Scientist: The target is a LysM peptidoglycan-binding domain-containing protein from Bacillota, and the binder is an antibody Fv, numbered sequentially along each chain.

Target: MEYLIYRVRKGENAEDVARKTGVAARRICALNNCREEQIEEGVRLLIAQAEGREYVVRPFDSLSSVARRFNVSEKHILENNALTSPTLFIGQKLYV

Starting design: VH: EVQLQQSGAELVKPGASVKLSCTASGFTITDYNIHWVKQRPEKGLEWIGRIDPEDGDTKYDPKFQDKATITADTSSNTAYLQLSSLTSEDTAVYYCAGRQVLNFEYWGQGTTLTVSS VL: DIQMTQSPASLSASVGETVTITCRASGNINESLAWYQQKQGKSPQLLVYNADILEDGVPSRFSGSGSGTQYSLKINSLQPEDFGSYYCQHYSGKSWTFGGGTKLEIK

The predicted pose of the binder on its target:
Amino acid sequence: MEYLIYRVRKGENAEDVARKTGVAARRICALNNCREEQIEEGVRLLIAQAEGREYVVRPFDSLSSVARRFNVSEKHILENNALTSPTLFIGQKLYV
Amino acid sequence: EVQLQQSGAELVKPGASVKLSCTASGFTITDYNIHWVKQRPEKGLEWIGRIDPEDGDTKYDPKFQDKATITADTSSNTAYLQLSSLTSEDTAVYYCAGRQVLNFEYWGQGTTLTVSS
Amino acid sequence: DIQMTQSPASLSASVGETVTITCRASGNINESLAWYQQKQGKSPQLLVYNADILEDGVPSRFSGSGSGTQYSLKINSLQPEDFGSYYCQHYSGKSWTFGGGTKLEIK
């Protein structure tokens, strides 16, 4: 695990922090023993980033195409990134 | 070792100003919000205000808005509390406290300020 | 502005007793509440945060509870080292608000 201190920026909510750090909002809250509504500007959060190669989701990516590209299982990507759905968003950060 | 070390006791006359310091060791103050707390004898804890050392943003309790000025110097890893126009009501112990996340916080040892004519 | 009303202001109890200290917030604070212990001449020490989460190293005889506007700190089976002052604290974003405190004295 790679750890960092993330300072919440103006206008950011939990989902914004999750997208920028590549860590699901529920994992961030679990590690910091906080609720999503407590994530406000200026709050510092301990972020535990998954190990592996960083990949930013591109247009037309699917979970299966990313898994194939990096020679890993779809299950590995879901678990390593704490994803509850196979749906990927363009610009989403993954650790593969 | 992580700690907040506060400056020593102060004895000052009414009407003067004083600047109290709070130096972090073992961590970088820009990783924390720094709060100042007042405690008079036989009184509870009173929040004075807070600074975010990263951008210098401050917020004060309205009671201290015209009394206190909080600053930080990141190059010396130190936060400051300046108190102006001192009166006997300012006689107290002053604490600094750093909070990074909800359960990561450190308190300084306190600085006793005595305002006496 | 949220105000915290802490009661009782003072409390006498014997070793081995169970005591409860309460805080009432002037509005819903969504469990953003901490409890501190302060011994004479020392800095405050965090006991509980987010209403019911015990700080590491705090004995399990301490417990916090509550929601909305009503919160409590319970100390089971008081020990000699538990005597001192206790404070609740509401925290939000950039600010803190302390309750008035409770002085817990040995009977």
């Amino acid at each position: 695990m790679e750890y960092l201190i993330y300072r919440v920026r103006k206008g950011e909510n939990a989902e914004d922090v999750a997208r920028k750090t590549g860590v699901a909002a529920r994992r961030i809250c679990a590690l910091n023993n906080c609720r999503e509504e407590q994530i406000e500007e200026g709050v510092r959060l301990l972020i535990a980033q998954a190990e592996g190669r960083e990949y930013v989701v591109r247009p037309f990516d699917s979970l299966s195409s990313v898994a194939r590209r990096f020679n890993v299982s779809e299950k590995h990507i879901l678990e390593n990134n704490a994803l509850t759905s196979p749906t990927l968003f363009i610009g989403q950060k993954l650790y593969v | 070792e992580v700690q907040l070390q506060q400056s020593g006791a102060e004895l000052v006359k009414p009407g003067a100003s004083v600047k109290l310091s709070c130096t972090a060791s073992g961590f970088t103050i820009t990783d924390y919000n720094i709060h100042w707390v007042k405690q008079r004898p036989e009184k509870g804890l009173e929040w004075i205000g807070r600074i975010d050392p990263e951008d210098g943003d401050t917020k004060y309790d309205p009671k201290f808005q015209d009394k206190a000025t909080i600053t930080a110097d990141t190059s010396s890893n130190t936060a400051y509390l300046q108190l102006s126009s001192l009166t006997s009501e300012d006689t107290a112990v002053y604490y600094c406290a750093g909070r990074q996340v909800l359960n990561f916080e450190y308190w300084g040892q306190g600085t006793t300020l005595t305002v006496s004519s | 502005d949220i105000q915290m009303t802490q009661s009782p202001a003072s409390l006498s109890a014997s070793v081995g007793e169970t005591v409860t200290i309460t805080c009432r917030a002037s509005g819903n604070i969504n469990e953003s509440l901490a409890w501190y212990q302060q011994k004479q001449g020392k800095s405050p020490q965090l006991l509980v945060y987010n209403a019911d989460i015990l700080e590491d190293g705090v004995p399990s005889r301490f417990s916090g509870s509550g929601s909305g506007t009503q919160y409590s700190l319970k100390i089971n089976s008081l020990q000699p080292e538990d005597f001192g002052s206790y404070y609740c604290q509401h925290y939000s974003g950039k600010s803190w608000t302390f309750g008035g405190g409770t002085k817990l004295e040995i009977k």

How does it sit?

Colleague: Every structure and outcome here is a prediction, with no measured affinity behind it. Heavy-chain Asp52 forms salt bridges with target Arg7 and Arg44, both on strands. Heavy-chain Asp55 also pairs with Arg7, while Thr30 and Asn33 of that chain hydrogen-bond to Arg44. In CDR-H3, Val101 rests on target Leu45 and Leu102 on target Cys34. Light-chain Asn30, Ser32, Tyr49 and Asn50 hydrogen-bond along the loop and helix carrying target Asn33, Arg35 and Gln38.

Scientist: What happens with heavy-chain Asp31 to Met, Tyr32 to Phe and Arg99 to Gln?

Colleague: Predicted binding is improved, and this variant becomes the incumbent. Positions 31 and 32 only graze target Arg44 before and after, and 99 has no lasting contact. Heavy-chain Leu102 gains packing against target Gln38, while Gln100 and Val101 lose theirs on target Arg44 and Leu45. These contacts leave the gain unexplained.

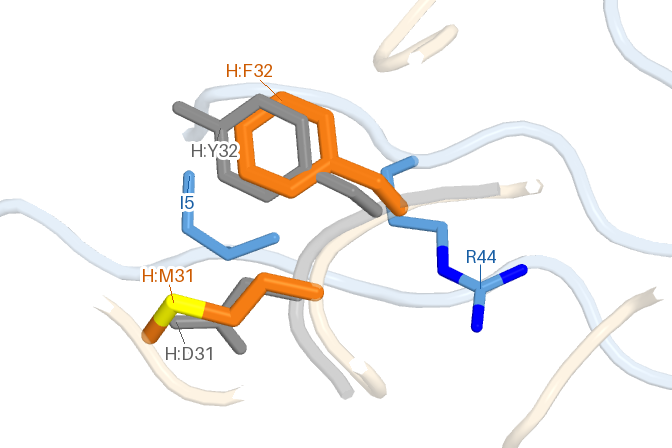
Heavy-chain Asp31 to Met and Tyr32 to Phe near target Ile5 and Arg44, with old side chains gray, new ones orange and target residues blue. These views use one predicted model apiece and draw its polar contacts as dashes; the text follows the consensus of the predictions, so the two can differ.

Scientist: And heavy-chain Thr30 to Ser with Asp52 to Ser?

Colleague: It is predicted to bind far more weakly, with no reliable placement. Thr30 bonds to target Arg44 through its backbone, which serine could also do. Asp52 is the likelier loss, since serine has no charge to offer target Arg7 and Arg44.

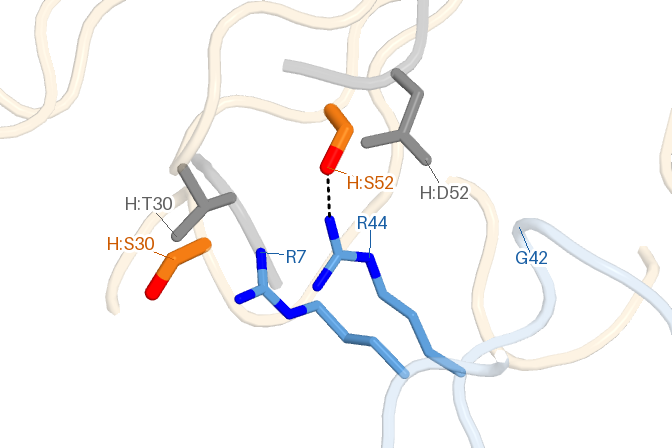
Heavy-chain Asp52 to Ser and Thr30 to Ser, with target Arg7, Gly42 and Arg44.

Scientist: Suppose heavy-chain Gln99 goes back to Arg, with light-chain Ile53 to Lys and Gly93 to Ser?

Colleague: Predicted binding is reduced. Arg99 makes no lasting contact, and Lys53 gives up a faint touch on target Asn33. Ser93 lies against target Glu40, and heavy-chain Glu54 gains a salt bridge to target Arg7, so the contacts don't account for the drop.

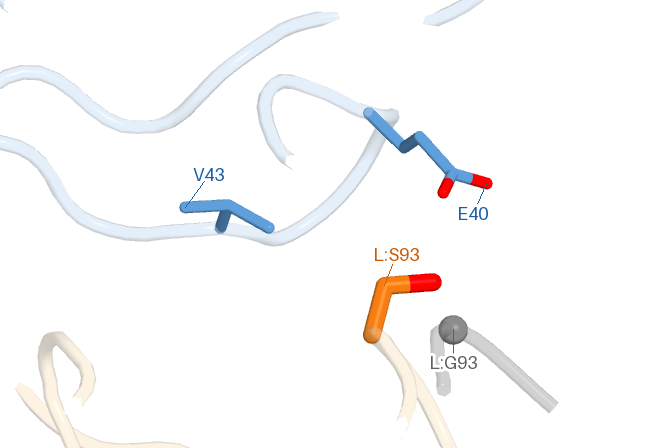
Light-chain Gly93 to Ser near target Glu40 and Val43, with the old binder laid onto the new pose.

Scientist: What about light-chain Asn30 to Glu and Ser32 to Tyr?

Colleague: Predicted binding falls sharply, and the pose becomes uncertain. Both original CDR-L1 residues hydrogen-bond to target Arg35, and Ser32 also to Gln38. A tyrosine ring may be too bulky there, though the glutamate could contribute.

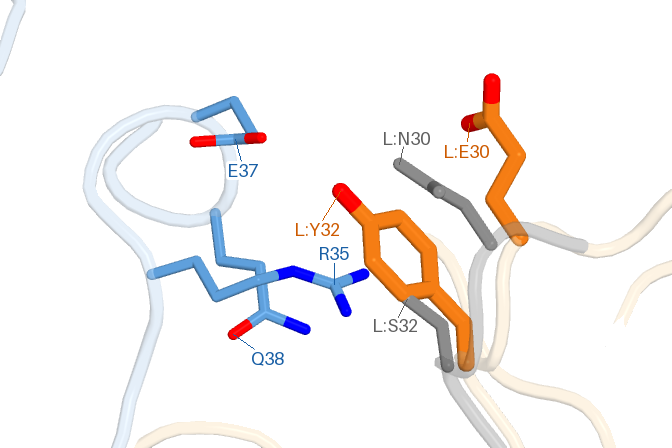
Light-chain Ser32 to Tyr and Asn30 to Glu, with target Arg35, Glu37 and Gln38.

Scientist: Heavy-chain Asp55 to Glu, with light-chain Ser32 to Gly and Gly93 to Leu?

Colleague: Much weaker binding is predicted, without a dependable pose. Glycine removes the hydroxyl that serves target Arg35 and Gln38, leucine adds bulk beside target Glu40, and glutamate lengthens an acid paired with target Arg7. Any could be responsible.

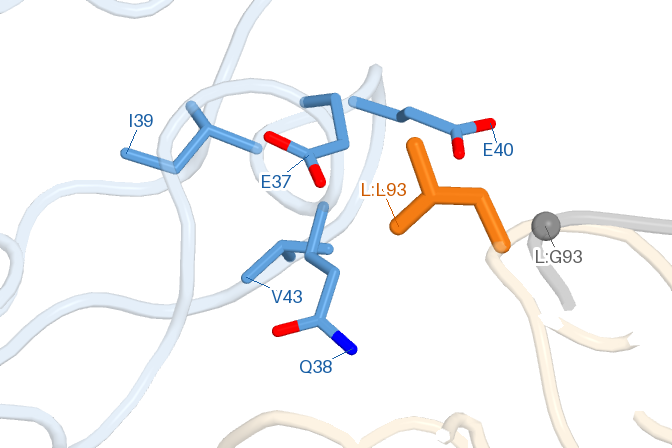
Light-chain Gly93 to Leu by target Gln38, Glu40 and Val43, with the variant laid onto the earlier pose.

Scientist: Take heavy-chain Asp55 to Glu again, with light-chain Ser32 to Ile and Gly93 to Asn.

Colleague: Predicted binding is again greatly reduced, with no trustworthy placement. Isoleucine cannot replace the serine's hydrogen bonds, and a longer acid at 55 might approach the like charge of target Glu41. The same positions change together, so their effects remain entangled.

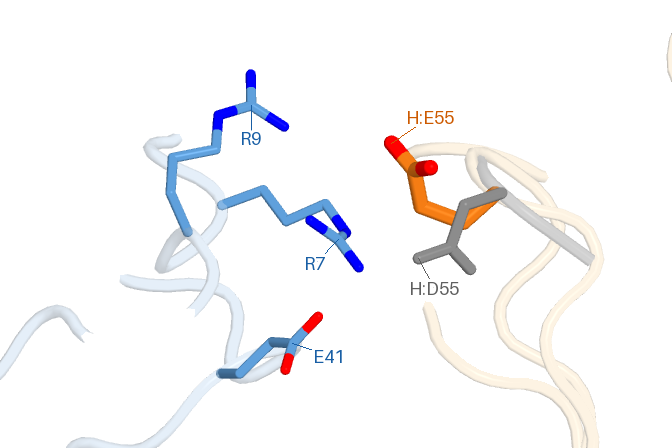
Heavy-chain Asp55 to Glu, with target Arg7, Arg9 and Glu41.

Scientist: How about heavy-chain Phe32 to Asn and Leu102 to Gly, plus light-chain Ile53 to Arg?

Colleague: That variant is predicted to bind far more weakly, and its position is unresolved. Phe32 and Ile53 only brush the target, whereas Leu102 sits against target Gln38. Removing that hydrophobic side chain plausibly leaves a gap.

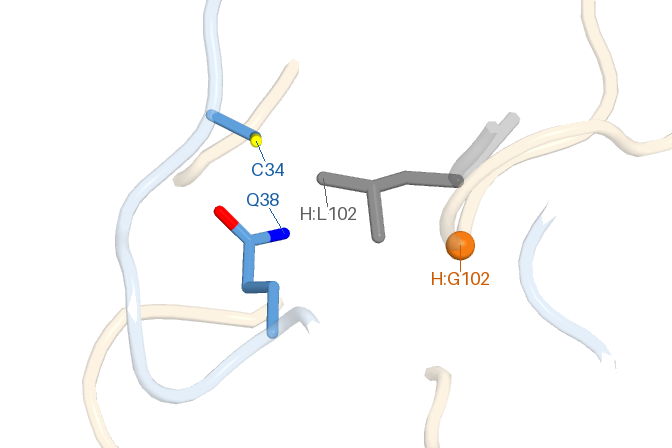
Heavy-chain Leu102 to Gly, with target Cys34 and Gln38.

Scientist: And heavy-chain Asn33 to Thr and Pro53 to Thr, with light-chain Asn50 to Asp?

Colleague: Predicted binding is reduced. Thr33 keeps the hydrogen bond to target Arg44 but loses the one to Gly42, and position 53 still just skims Arg44. Asp50 keeps target Gln38 and trades a bond to the target Asn33 backbone for a salt bridge with Arg35. Heavy-chain Glu54 also gains bridges to target Arg7 and Arg9, so extra charge pairs don't guarantee a gain.

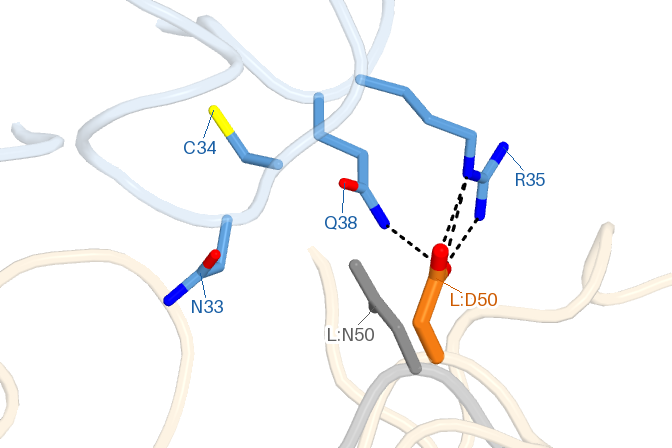
Light-chain Asn50 to Asp, with target Asn33, Cys34, Arg35 and Gln38.

Scientist: What of heavy-chain Asn33 to Leu, with light-chain Glu31 to Asn and Tyr49 to Phe?

Colleague: It is predicted to bind more tightly and takes over as the incumbent. Leu33 gives up hydrogen bonds to target Gly42 and Arg44 and instead nestles against Gly42. Phe49 loses its hydrogen bond to target Asn33 but keeps the packing, while position 31 stays marginal to target Arg35. Heavy-chain Leu102 regains target Cys34, and heavy-chain Asp57 replaces Asp55 as the like charge near target Glu41. Nonpolar contact may suit these spots, though no substitution is isolated.

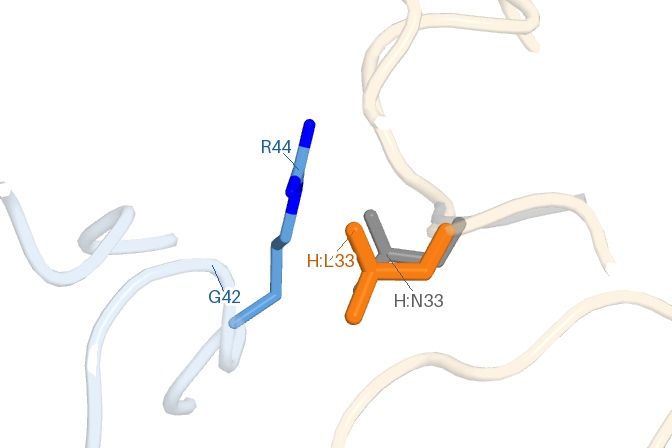
Heavy-chain Asn33 to Leu, with target Gly42 and Arg44.

Scientist: Then heavy-chain Met31 to Leu and Asp52 to Leu, with light-chain Phe49 to Trp?

Colleague: Predicted binding drops steeply, leaving no credible pose. In the incumbent, Met31 lies against target Ile5 and Phe49 against target Asn33, and reshaping either could matter. Again, though, I suspect the loss of Asp52's charge beside target Arg7 and Arg44.

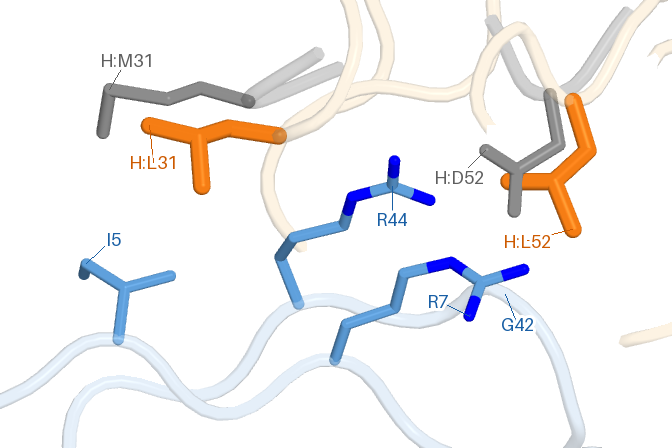
Heavy-chain Asp52 to Leu and Met31 to Leu by target Ile5, Arg7 and Arg44, with the variant laid onto the earlier pose.

Scientist: Heavy-chain Phe32 to Gly with light-chain Gly93 to Asn?

Colleague: Far weaker binding is predicted, with the placement in doubt. Gly93 now bonds to target Glu40 through its backbone, and a side chain might disturb that approach. Phe32 hardly reaches target Arg44, but could support its own loop.

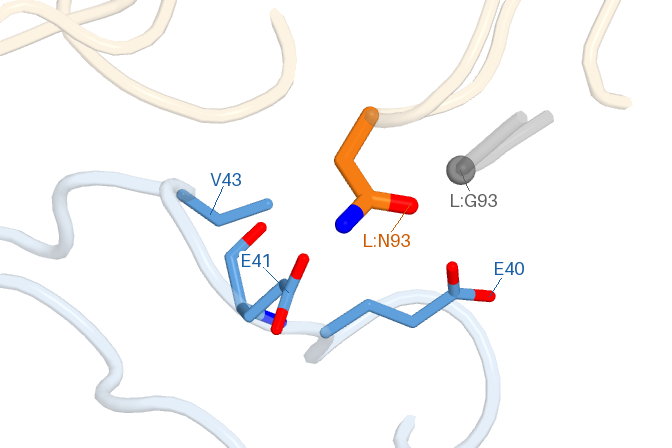
Light-chain Gly93 to Asn by target Glu40, Glu41 and Val43, with the variant laid onto the earlier pose.

Scientist: What about heavy-chain Ile29 to Leu with light-chain Ile53 to Lys?

Colleague: Predicted binding is improved, making this the incumbent. Neither new residue holds a lasting target contact, and light-chain Asn50 loses its bond to the target Asn33 backbone, so the contacts offer no explanation. Lys53 also appears in an earlier, poorer variant, so I can't credit it alone.

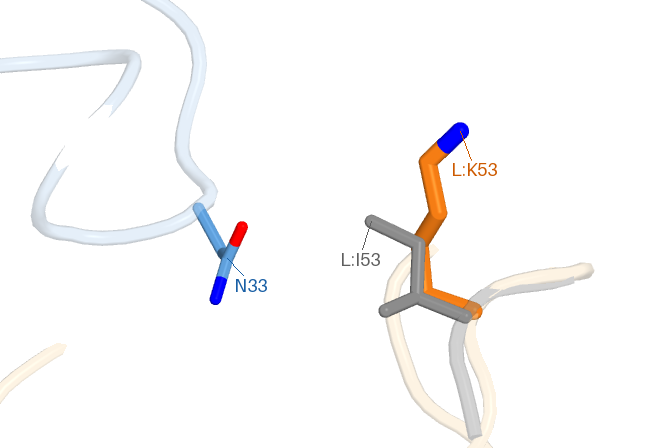
Light-chain Ile53 to Lys, with target Asn33.

Scientist: And heavy-chain Arg50 to Asp with Asp55 to Trp?

Colleague: Predicted binding is greatly reduced, and no pose is convincing. Tryptophan cannot form Asp55's salt bridge to target Arg7. The charge reversal at 50, on the fringe of target Glu41, may add repulsion.

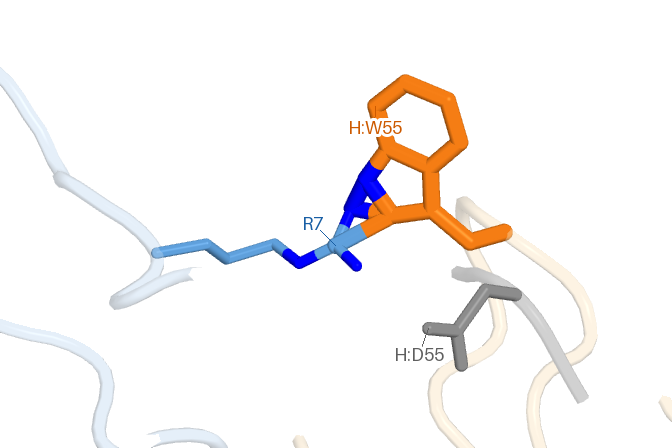
Heavy-chain Asp55 to Trp, with target Arg7.

Scientist: Light-chain Ser32 to Asn and Glu55 to Ala?

Colleague: Predicted binding is essentially unchanged, so the incumbent stays. Asparagine, also small and polar, keeps the hydrogen bonds to target Arg35 and Gln38. Position 55 has no lasting contact either way.

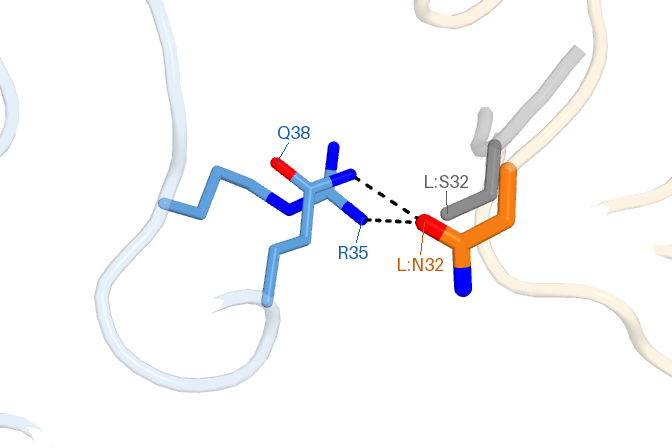
Light-chain Ser32 to Asn, with target Arg35 and Gln38.

Scientist: How about heavy-chain Arg50 to Lys and Val101 to Glu, with light-chain Asn30 to His?

Colleague: It is predicted to bind much more weakly, with no settled pose. Val101 now fits against target Asn32, Cys34 and Val43, an uncharged patch where burying glutamate would probably be costly. The changes near target Glu41 and Arg35 may contribute.

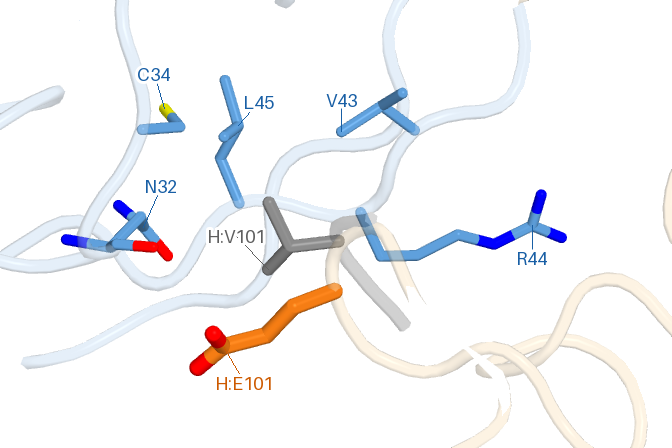
Heavy-chain Val101 to Glu by target Asn32, Cys34 and Val43, with the variant laid onto the earlier pose.

Scientist: Consider heavy-chain Glu105 to Lys, with light-chain Asn30 to Arg and Ser32 to Asn.

Colleague: Predicted binding stays about level. Arg30 keeps the backbone bond to target Arg35, Asn32 preserves serine's bonds, and Lys105 stays clear of the target. Light-chain Asn50 regains target Asn33, heavy-chain Leu102 shifts from target Cys34 to Val43, and heavy-chain Gln100 loses a backbone bond to target Arg44.

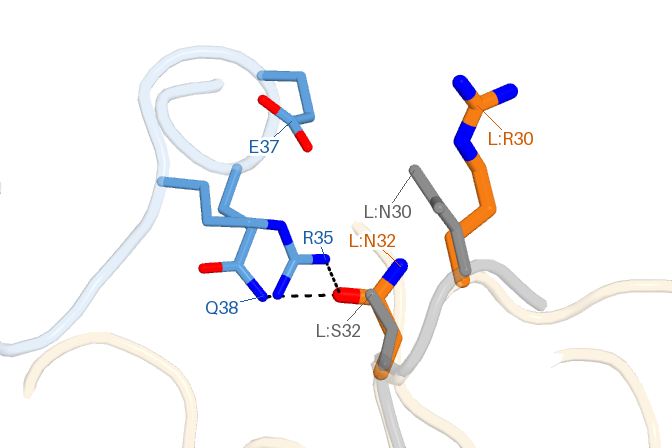
Light-chain Ser32 to Asn and Asn30 to Arg, with target Arg35, Glu37 and Gln38.

Scientist: Heavy-chain Met31 to Glu, Glu54 to Tyr and Val101 to Tyr?

Colleague: A large loss of binding is predicted, and the placement is unreliable. Tyrosine may overfill Val101's site against target Asn32, Cys34 and Val43. Glu54's contact with target Arg7 and Met31's faint ones with Ile5 and Arg44 are also at stake.

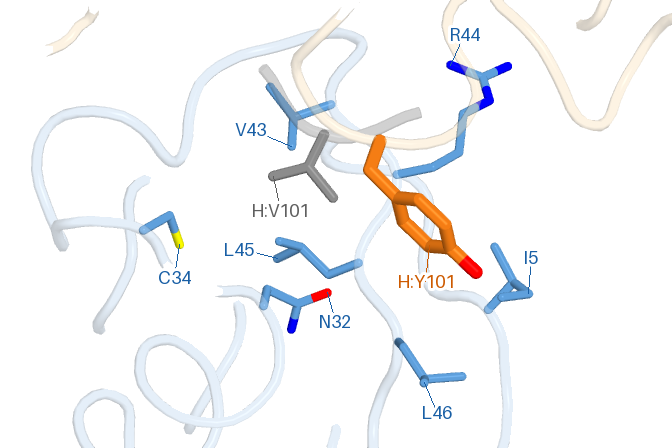
Heavy-chain Val101 to Tyr, with target Asn32, Cys34, Val43 and their neighbors.

Scientist: And heavy-chain Glu105 to Lys with light-chain Ser32 to Asn, leaving Asn30 alone?

Colleague: Predicted binding is about unchanged. Asn32 again bonds to target Arg35 and Gln38, and Lys105 remains uninvolved. Light-chain Asn50 regains target Asn33, while heavy-chain Gln100 loses its backbone bond and Leu102 loses target Cys34. The similar outcome with light-chain Arg30 suggests that substitution is neutral.

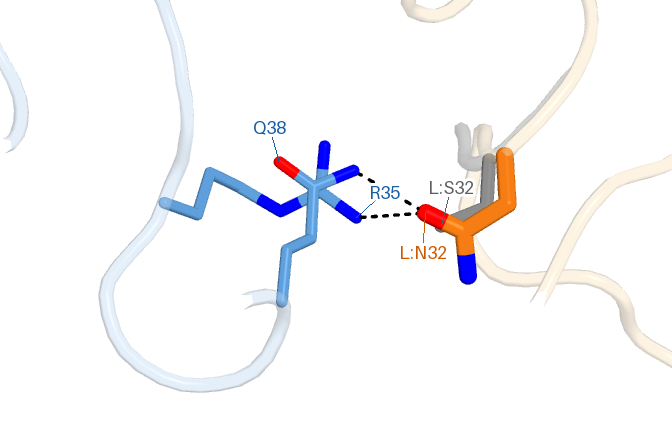
Light-chain Ser32 to Asn, with target Arg35 and Gln38.

Scientist: Which design is best overall?

Colleague: The incumbent, carrying heavy-chain Leu29, Met31, Phe32, Leu33 and Gln99, and light-chain Asn31, Phe49 and Lys53. It is predicted to bind far more tightly than the start, with moderate confidence in the interface.

Final design: VH: EVQLQQSGAELVKPGASVKLSCTASGFTLTMFLIHWVKQRPEKGLEWIGRIDPEDGDTKYDPKFQDKATITADTSSNTAYLQLSSLTSEDTAVYYCAGQQVLNFEYWGQGTTLTVSS VL: DIQMTQSPASLSASVGETVTITCRASGNINNSLAWYQQKQGKSPQLLVFNADKLEDGVPSRFSGSGSGTQYSLKINSLQPEDFGSYYCQHYSGKSWTFGGGTKLEIK

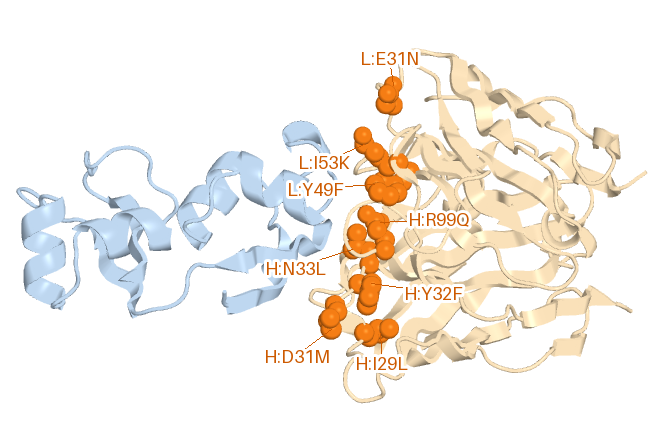
The final complex, with the target pale blue, the binder pale orange and side chains that differ from the start as orange spheres.

Scientist: So what does this target want?

Colleague: The predictions favor short acids at heavy-chain 52 and 55, facing target Arg7 and, for 52, Arg44. They favor aliphatic side chains at heavy-chain 101 and 102 against target Cys34, Val43 and Gln38, leucine at heavy-chain 33 over target Gly42, and phenylalanine at light-chain 49 against target Asn33. Light-chain 32 suits serine or asparagine for bonding to target Arg35 and Gln38, with light-chain Asn50 also serving Gln38. Heavy-chain Thr30 and Gln100 and light-chain Asn30 and Gly93 supply backbone bonds.

The predictions argue against removing those acids, putting charge or bulk at heavy-chain 101, stripping the side chain from heavy-chain 32 or 102, enlarging light-chain Gly93, or making light-chain 32 bulky or nonpolar. Because the substitutions come in groups, each preference is an inference.